User: The target is the alpha-ketoglutarate-dependent dioxygenase AlkB from Actinomycetes.

Target sequence: MSIALEPVQGINYYPDVVDADLCQRVKTGLMNESAHSGADILIDGVRHRAPRLVSSFSDAVLKLEGMEDSHVWTPELADLRDQVASAFSLSFNYALANLYRDGADYTGWHSDKAGLHLDDSKIAIVSFGAPRRLSVRSYEAPTDAQTFTMEEGSVVVMDLGVQATHEHSVLREESPTGPRMSITLRKIRILDEYVPEVGM

Starting minibinder: GPWKGLDVKSVKIDGDELLVVLFRNDDEDPRRRITRVIYFPLEPFEGYDLDKFEWEKDDDGTTLDFKFVNDDGKTRTLTIILP

Here is the predicted structure of the unmutated complex.
């Protein structure tokens, strides 16, 4: 495994985990706007485009339990899931693809909801395309954020425990960027009324 | 779109989070019930309470309209447009 960066305890960055051939295979089907969807919002009558576009993928069992619009794993995503699972000794049943069309797309500050995840699971964020910055801050010291760049083929591994004390964000980029996609891998509980909607 | 044909089942505010549950039963196969959840962090509306919620569904999509009010009576709005 490549040298890890640990910006905060419970968040680890691993460059060069996914090789170029697999990165290209995953991008071929998913690095395009038509593969994903997003909701525009109006705040005080002012339109904001969706911060990013998303699509989701899950095991066939989850689709039978009321997740009909979540896609079944493609061969490329199944390969990605299995390689990341093997590399980190983890297991995943769900993926959220996030497409950042350009530097204006983003993910706002948030913490992932631990109650959606199976105990002792971790979140793995795999990056494709243009580099984008992930920023992490504690609730106690929100002005003291730690920021690092997620490059293609890298994996960020996040513990569930860190979600109770920190929030994170994928920052807007002021310079023009090409698109970035992430595949956020999770091991989730099935909830009749509740499905994870946010990834990085 | 993935929201077409769904009705609002519930709206819940839990601290600084808005959760909207939408659903539709599958007429031909009840095991294929469709449920979707919108999670929206309410940090842009800190200091405001939800005053009114309305929604409308048509052939082009679904619109969710929220009105928030603070202690001074100042109002703010959020609209979510689901294709």

Expert: All structures and outcomes here are computed predictions, and real binding may differ.

User: The first step pairs F45I with T77S. Binder loop residue F45 rests on target I43, and strand residue T77 hydrogen-bonds with target D44. Is the binder predicted to bind better?

Expert: No, worse, so the starting design stays. The binder has no reliable placement, leaving the new contacts unknown. Smaller side chains may give this edge less support, but either swap could be responsible.

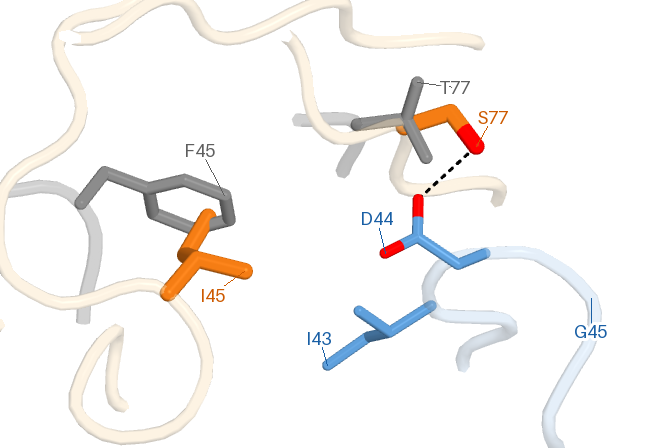
F45I and T77S near target I43, D44 and G45, with old side chains gray, new ones orange and target residues blue. Only one of the repeated predictions is pictured each time, with dashes for its possible hydrogen bonds; the text follows the consensus of the predictions, so the two can differ.

User: L82, in the binder's last strand, grazes target A39. What does L82Y do to the modelled interaction?

Expert: It loosens it, and the swap is dropped. No convincing pose emerges; perhaps tyrosine is too bulky here.

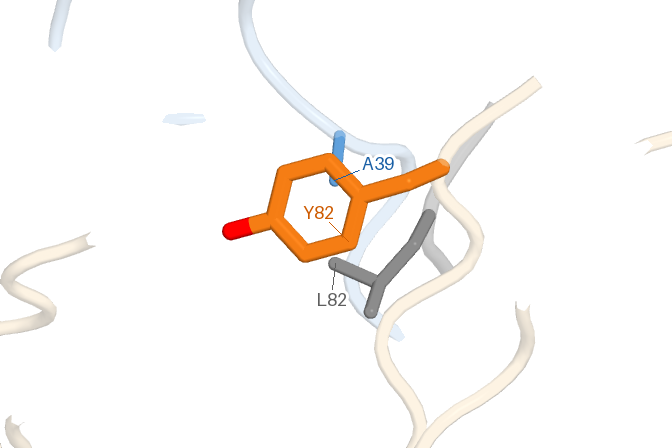
L82Y near target A39.

User: Binder Y39, in strand 3, lies against target K113, E197 and V198, while loop residue E43 brushes target W109. How would you classify Y39K with E43D for predicted affinity?

Expert: Neutral, so neither is kept. The pose shifts, K39 only skims target K113 and V198, and D43 has no steady partner. The contacts don't explain why losing the ring's packing costs so little.

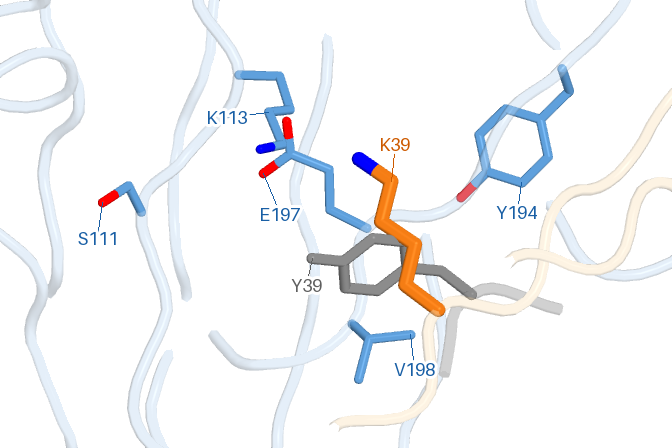
Y39K near target K113, E197 and V198.

User: Binder R36, in strand 3, just reaches target D69. Binder I81 pairs backbones with target D40 and packs against L42. Do R36Y and I81K reduce the predicted hold?

Expert: Yes, greatly, and both are discarded. The complex has no dependable arrangement. A charged lysine may suit the greasy target L42 poorly, though its effect can't be separated from the tyrosine's.

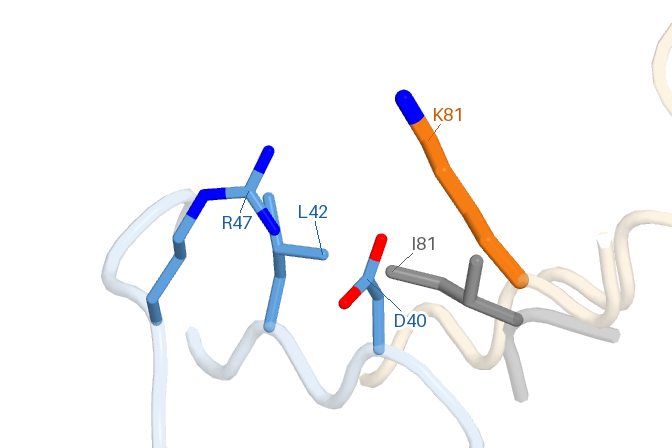
I81K near target D40, L42 and R47.

User: In the same strand as I81, binder T79 pairs backbones with target L42 and packs on it, and binder I80 touches target I41. What is the computed net effect of T79V with I80W?

Expert: A net loss in binding, so the starting design stands. The binder's position becomes uncertain. Valine is about threonine's size, so crowding by tryptophan is plausible but unproven.

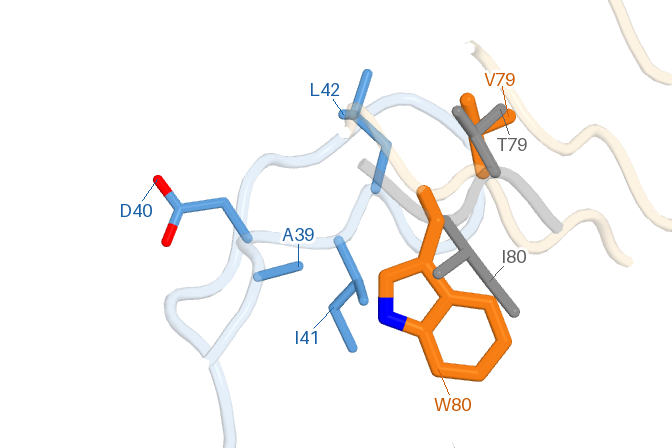
T79V and I80W near target A39, D40, I41 and L42.

User: Near the binder's two ends, P2 sits against target S37 and P83 lightly meets target G38. Is predicted binding better with P2F and P83Y?

Expert: Yes, far better, making this the best design so far. In a shifted pose, F2 hydrogen-bonds through its backbone to target S37 and packs on V54, S56 and L96. Y83 pairs backbones with target G38, hydrogen-bonds to S37 and D40, and covers G38 through D40 and L53. Binder E17 loses its salt bridge to target K113.

Unlike proline, both new residues offer a backbone NH and a broad ring, which probably suits this exposed target strand. They share the credit.

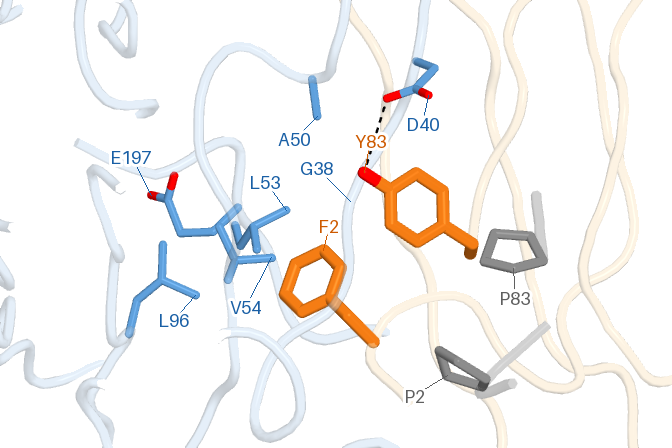
P2F and P83Y near target G38, D40, L53, V54 and L96.

User: Binder G5, in the opening loop, has no steady target contact. Say what G5D does to the predicted interaction.

Expert: It tightens it, and D5 joins the best design so far. The aspartate finds no steady partner either, but the pose moves: binder W3 settles on target S37 and G38, while F2 leaves V54 and L96. The benefit looks indirect, perhaps from restraining a flexible loop.

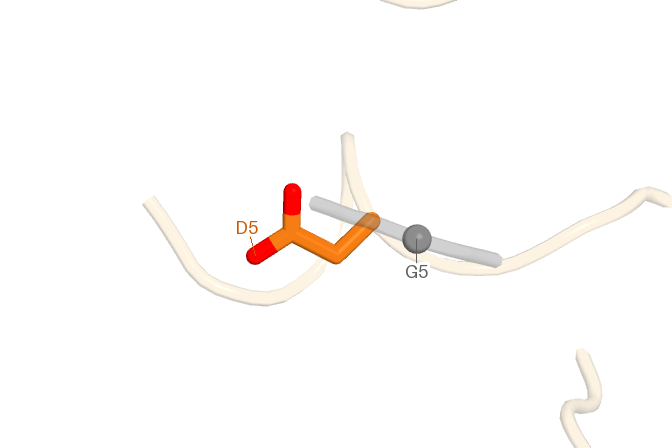
G5D, with the old binder laid onto the new pose and no target residue close enough to draw.

User: Binder K9, in strand 1, forms a salt bridge with target E193. Classify K9I for predicted affinity.

Expert: Affinity-reducing, so lysine stays. Isoleucine makes no lasting contact, and as the pose shifts, binder W3 loses contacts with target S37 and V54. Removing a positive charge near the target's acidic tail is the likely cause.

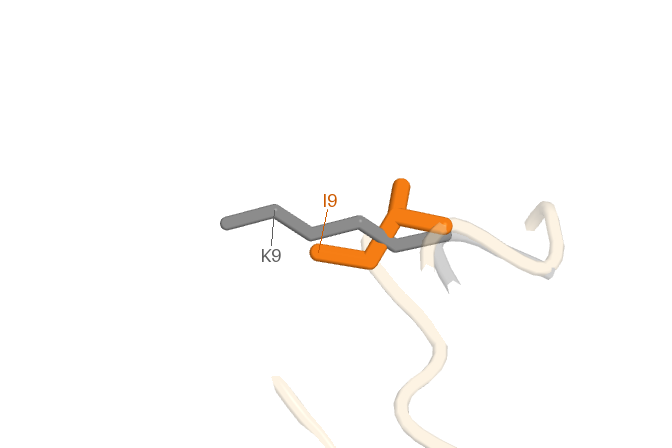
K9I, with the old binder overlaid on the new pose and no target residue within drawing range.

User: Binder loop residue P30 has no steady partner, and binder R36 now packs on and hydrogen-bonds to target H71. Do P30K and R36W weaken the modelled hold?

Expert: No, it becomes firmer, and both enter the best design so far. K30 makes no steady contact. W36 keeps both interactions with target H71 and adds packing on M67 and V195. Binder R24 reaches target M67, I34 reaches L62, and T35 pairs backbones with V195.

Tryptophan's large ring probably suits this mostly nonpolar patch, although K30 may help indirectly.

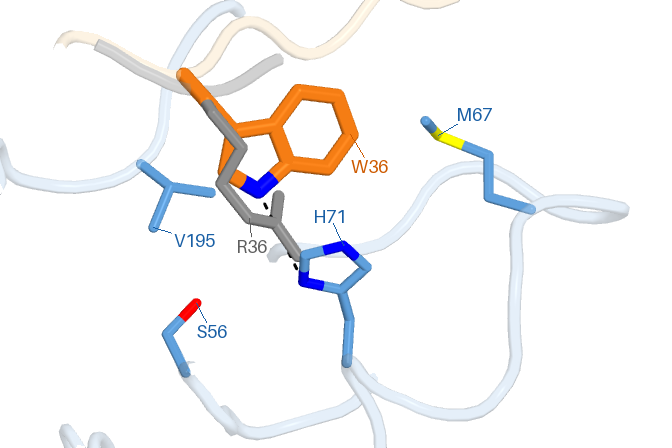
R36W near target S56, M67, H71 and V195.

User: Binder strand residues P41 and L78 make only glancing contacts, the first with target M200, the second with target I41, L42 and I43. What is the predicted net effect of P41K with L78Y?

Expert: No net effect, and neither is adopted. Y78 packs on target I43, while K41 has no stable contact. Binder W36 gains packing, but R24 and I34 lose some, so the changes may cancel.

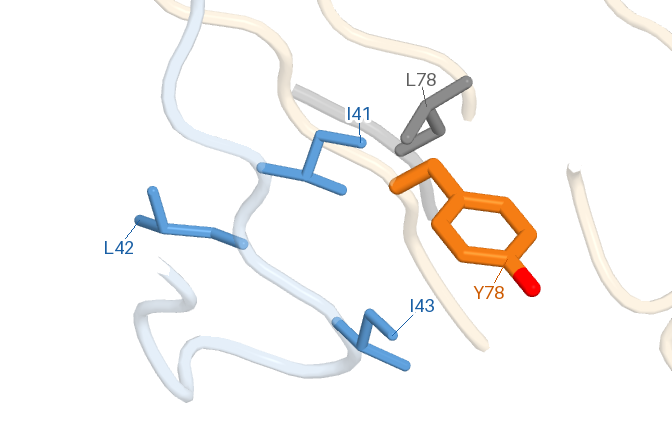
L78Y near target I41, L42 and I43.

User: In one binder loop, R31 has no steady contact and R33 skims target L64, D192 and E193. Is binding expected to improve with R31K and R33S?

Expert: No, it is about the same, so both arginines remain. K31 is also unengaged, and S33 just brushes target L64. Binder T35 trades hydrogen bonds for packing on target V195. Neither arginine seems to be an anchor.

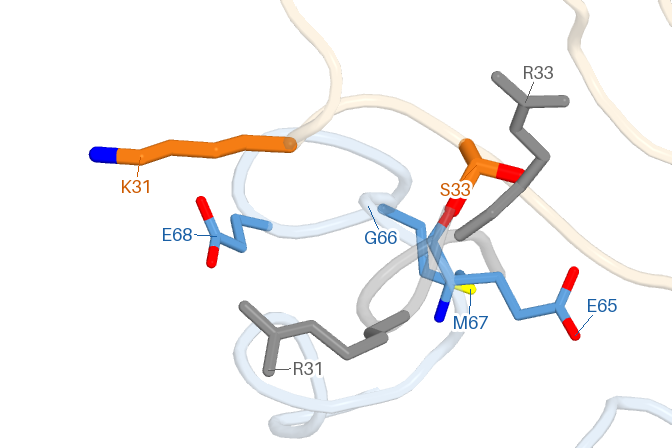
R31K and R33S near target E65, G66, M67 and E68, with the old binder laid onto the new pose.

User: Binder V37, in strand 3, packs on target E197 and pairs backbones with V198. What does V37F do to the computed interaction?

Expert: Nothing notable; the interaction holds, and valine stays. F37 keeps those contacts and adds a backbone bond to target P196, while binder W36 slips off target V195. This position seems to work mainly through its backbone.

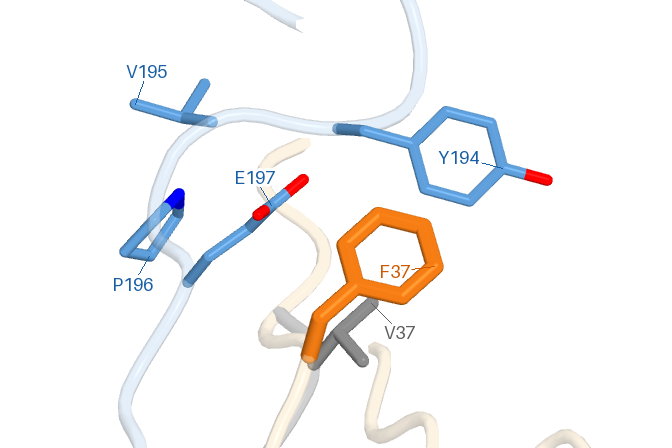
V37F near target Y194, V195, P196 and E197.

User: Binder Y39 now packs on target K113, E197 and G199 and pairs backbones with V198 and M200. Binder T79 pairs with and packs on target L42. Classify Y39L with T79E for predicted affinity.

Expert: Strongly affinity-reducing, so both are dropped. E79 retains threonine's contacts, but L39 only grazes target V198 and G199, its backbone bonds gone. That points toward position 39, without clearing the added charge at 79. Y39K was tolerated earlier, so any need for tyrosine may belong to the current pose.

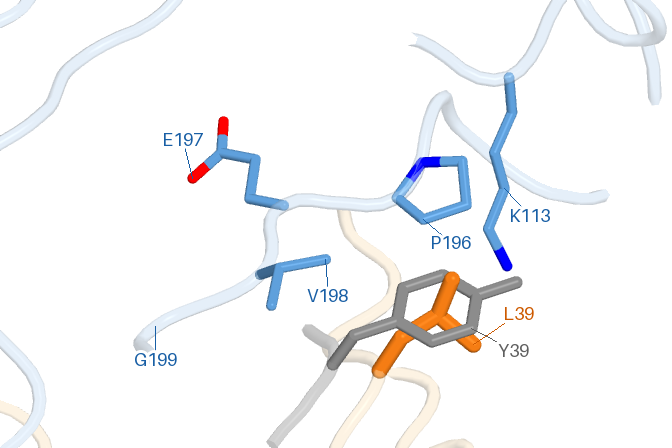
Y39L near target K113, E197, V198 and G199.

User: Binder W36 contacts target M67, H71 and V195, and binder Y83 lies over target G38 through D40 and L53. Do W36R and Y83P reduce the predicted hold?

Expert: Yes, sharply, and both aromatics stay. The pose shifts, R36 turns to target E68 and a salt bridge with D69, and P83 has no steady contact. Binder F2 and W3 lose their backbone bonds to target S37. One salt bridge apparently cannot replace all this, though the cost can't be split between the swaps.

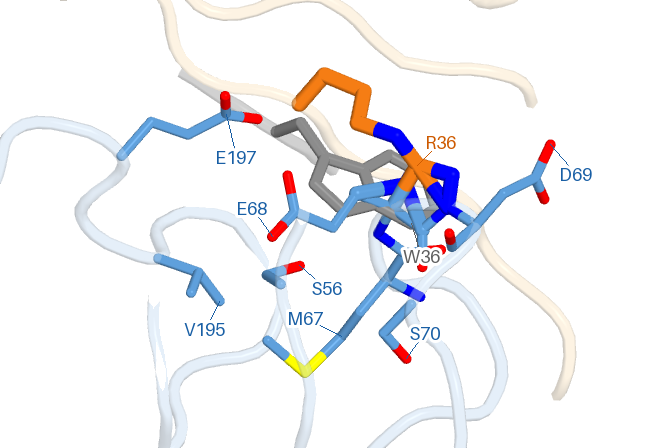
W36R near target M67, E68, D69 and V195.

User: Binder E17, in strand 2, again has a salt bridge with target K113, and loop residue R24 leans on target M67. What is the modelled net effect of E17H with R24I?

Expert: A net loss in binding, so neither carries forward. The pose moves, and neither new residue holds a contact. The missing charge pair, the shorter reach at 24, or both could explain it.

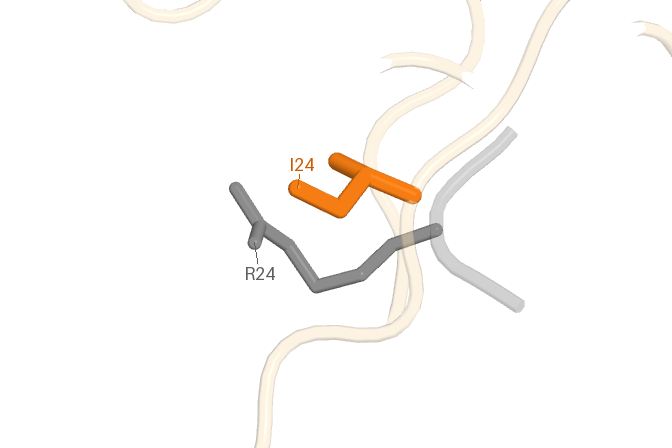
R24I, with the old binder superimposed on the new pose and no target residue near enough to draw.

User: Binder R33 skims target L64, D192 and E193, and binder P41 brushes target M200. Is predicted binding better with R33N and P41L?

Expert: No, worse, and both are set aside. Neither has a steady partner, and binder W3 moves from target S37, G38 and V54 to M67 and E68. Both positions accepted other swaps, and their faint contacts don't explain this shift.

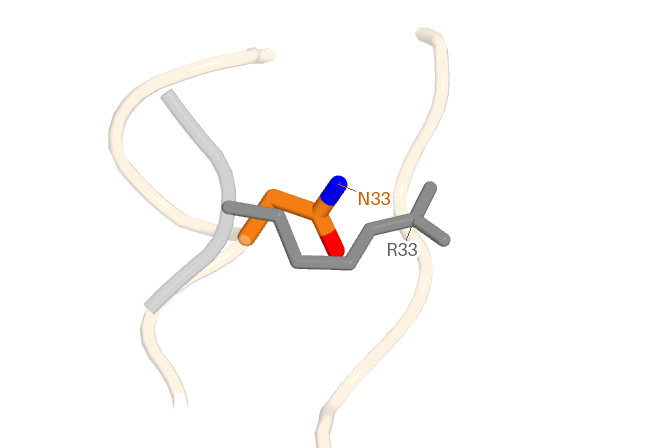
R33N, with the old binder laid onto the new pose and no target residue close enough to show.

User: Which design is best overall, and what does this target want?

Expert: The best carries P2F, G5D, P30K, R36W and P83Y. It is predicted to bind far better than the start, with a confidently modelled interface.

Its sequence: GFWKDLDVKSVKIDGDELLVVLFRNDDEDKRRRITWVIYFPLEPFEGYDLDKFEWEKDDDGTTLDFKFVNDDGKTRTLTIILY

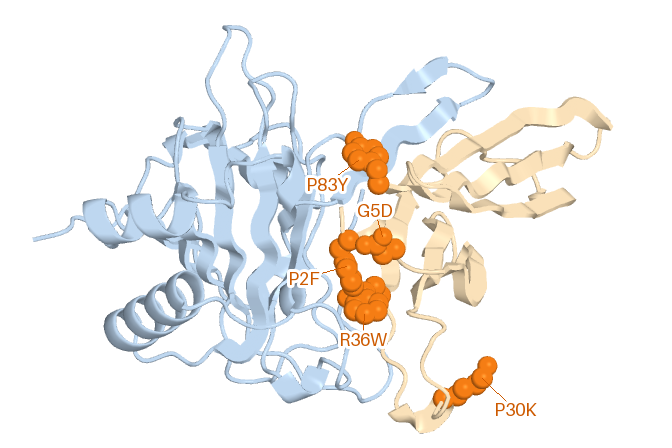
The whole final complex, with the target pale blue, the binder pale orange and side chains that differ from the start as orange spheres.

The predictions favor backbone pairing along two target stretches. Binder T77, T79, I81 and Y83 follow the target from D44 to G38, while binder T35, V37 and Y39 follow it from E193 to M200.

They favor aromatic side chains around that pairing: binder F2 and W3 at target S37, Y83 over G38 through D40, W36 among M67, H71 and V195, and Y39 against K113 and E197. Nonpolar binder I34, F40, F45 and I81 add packing. Binder E17 and R76 supply opposite charges for target K113 and D44. Lysine at binder position 9 and aspartate at 5 are also preferred, although K9 has no final salt bridge and D5 lies near the like-charged target E68.

The predictions argue against tyrosine at binder position 82 and isoleucine at 9. From paired swaps only, they also discourage prolines at 2 and 83, arginine at 36, leucine at 39, tryptophan at 80 and lysine at 81.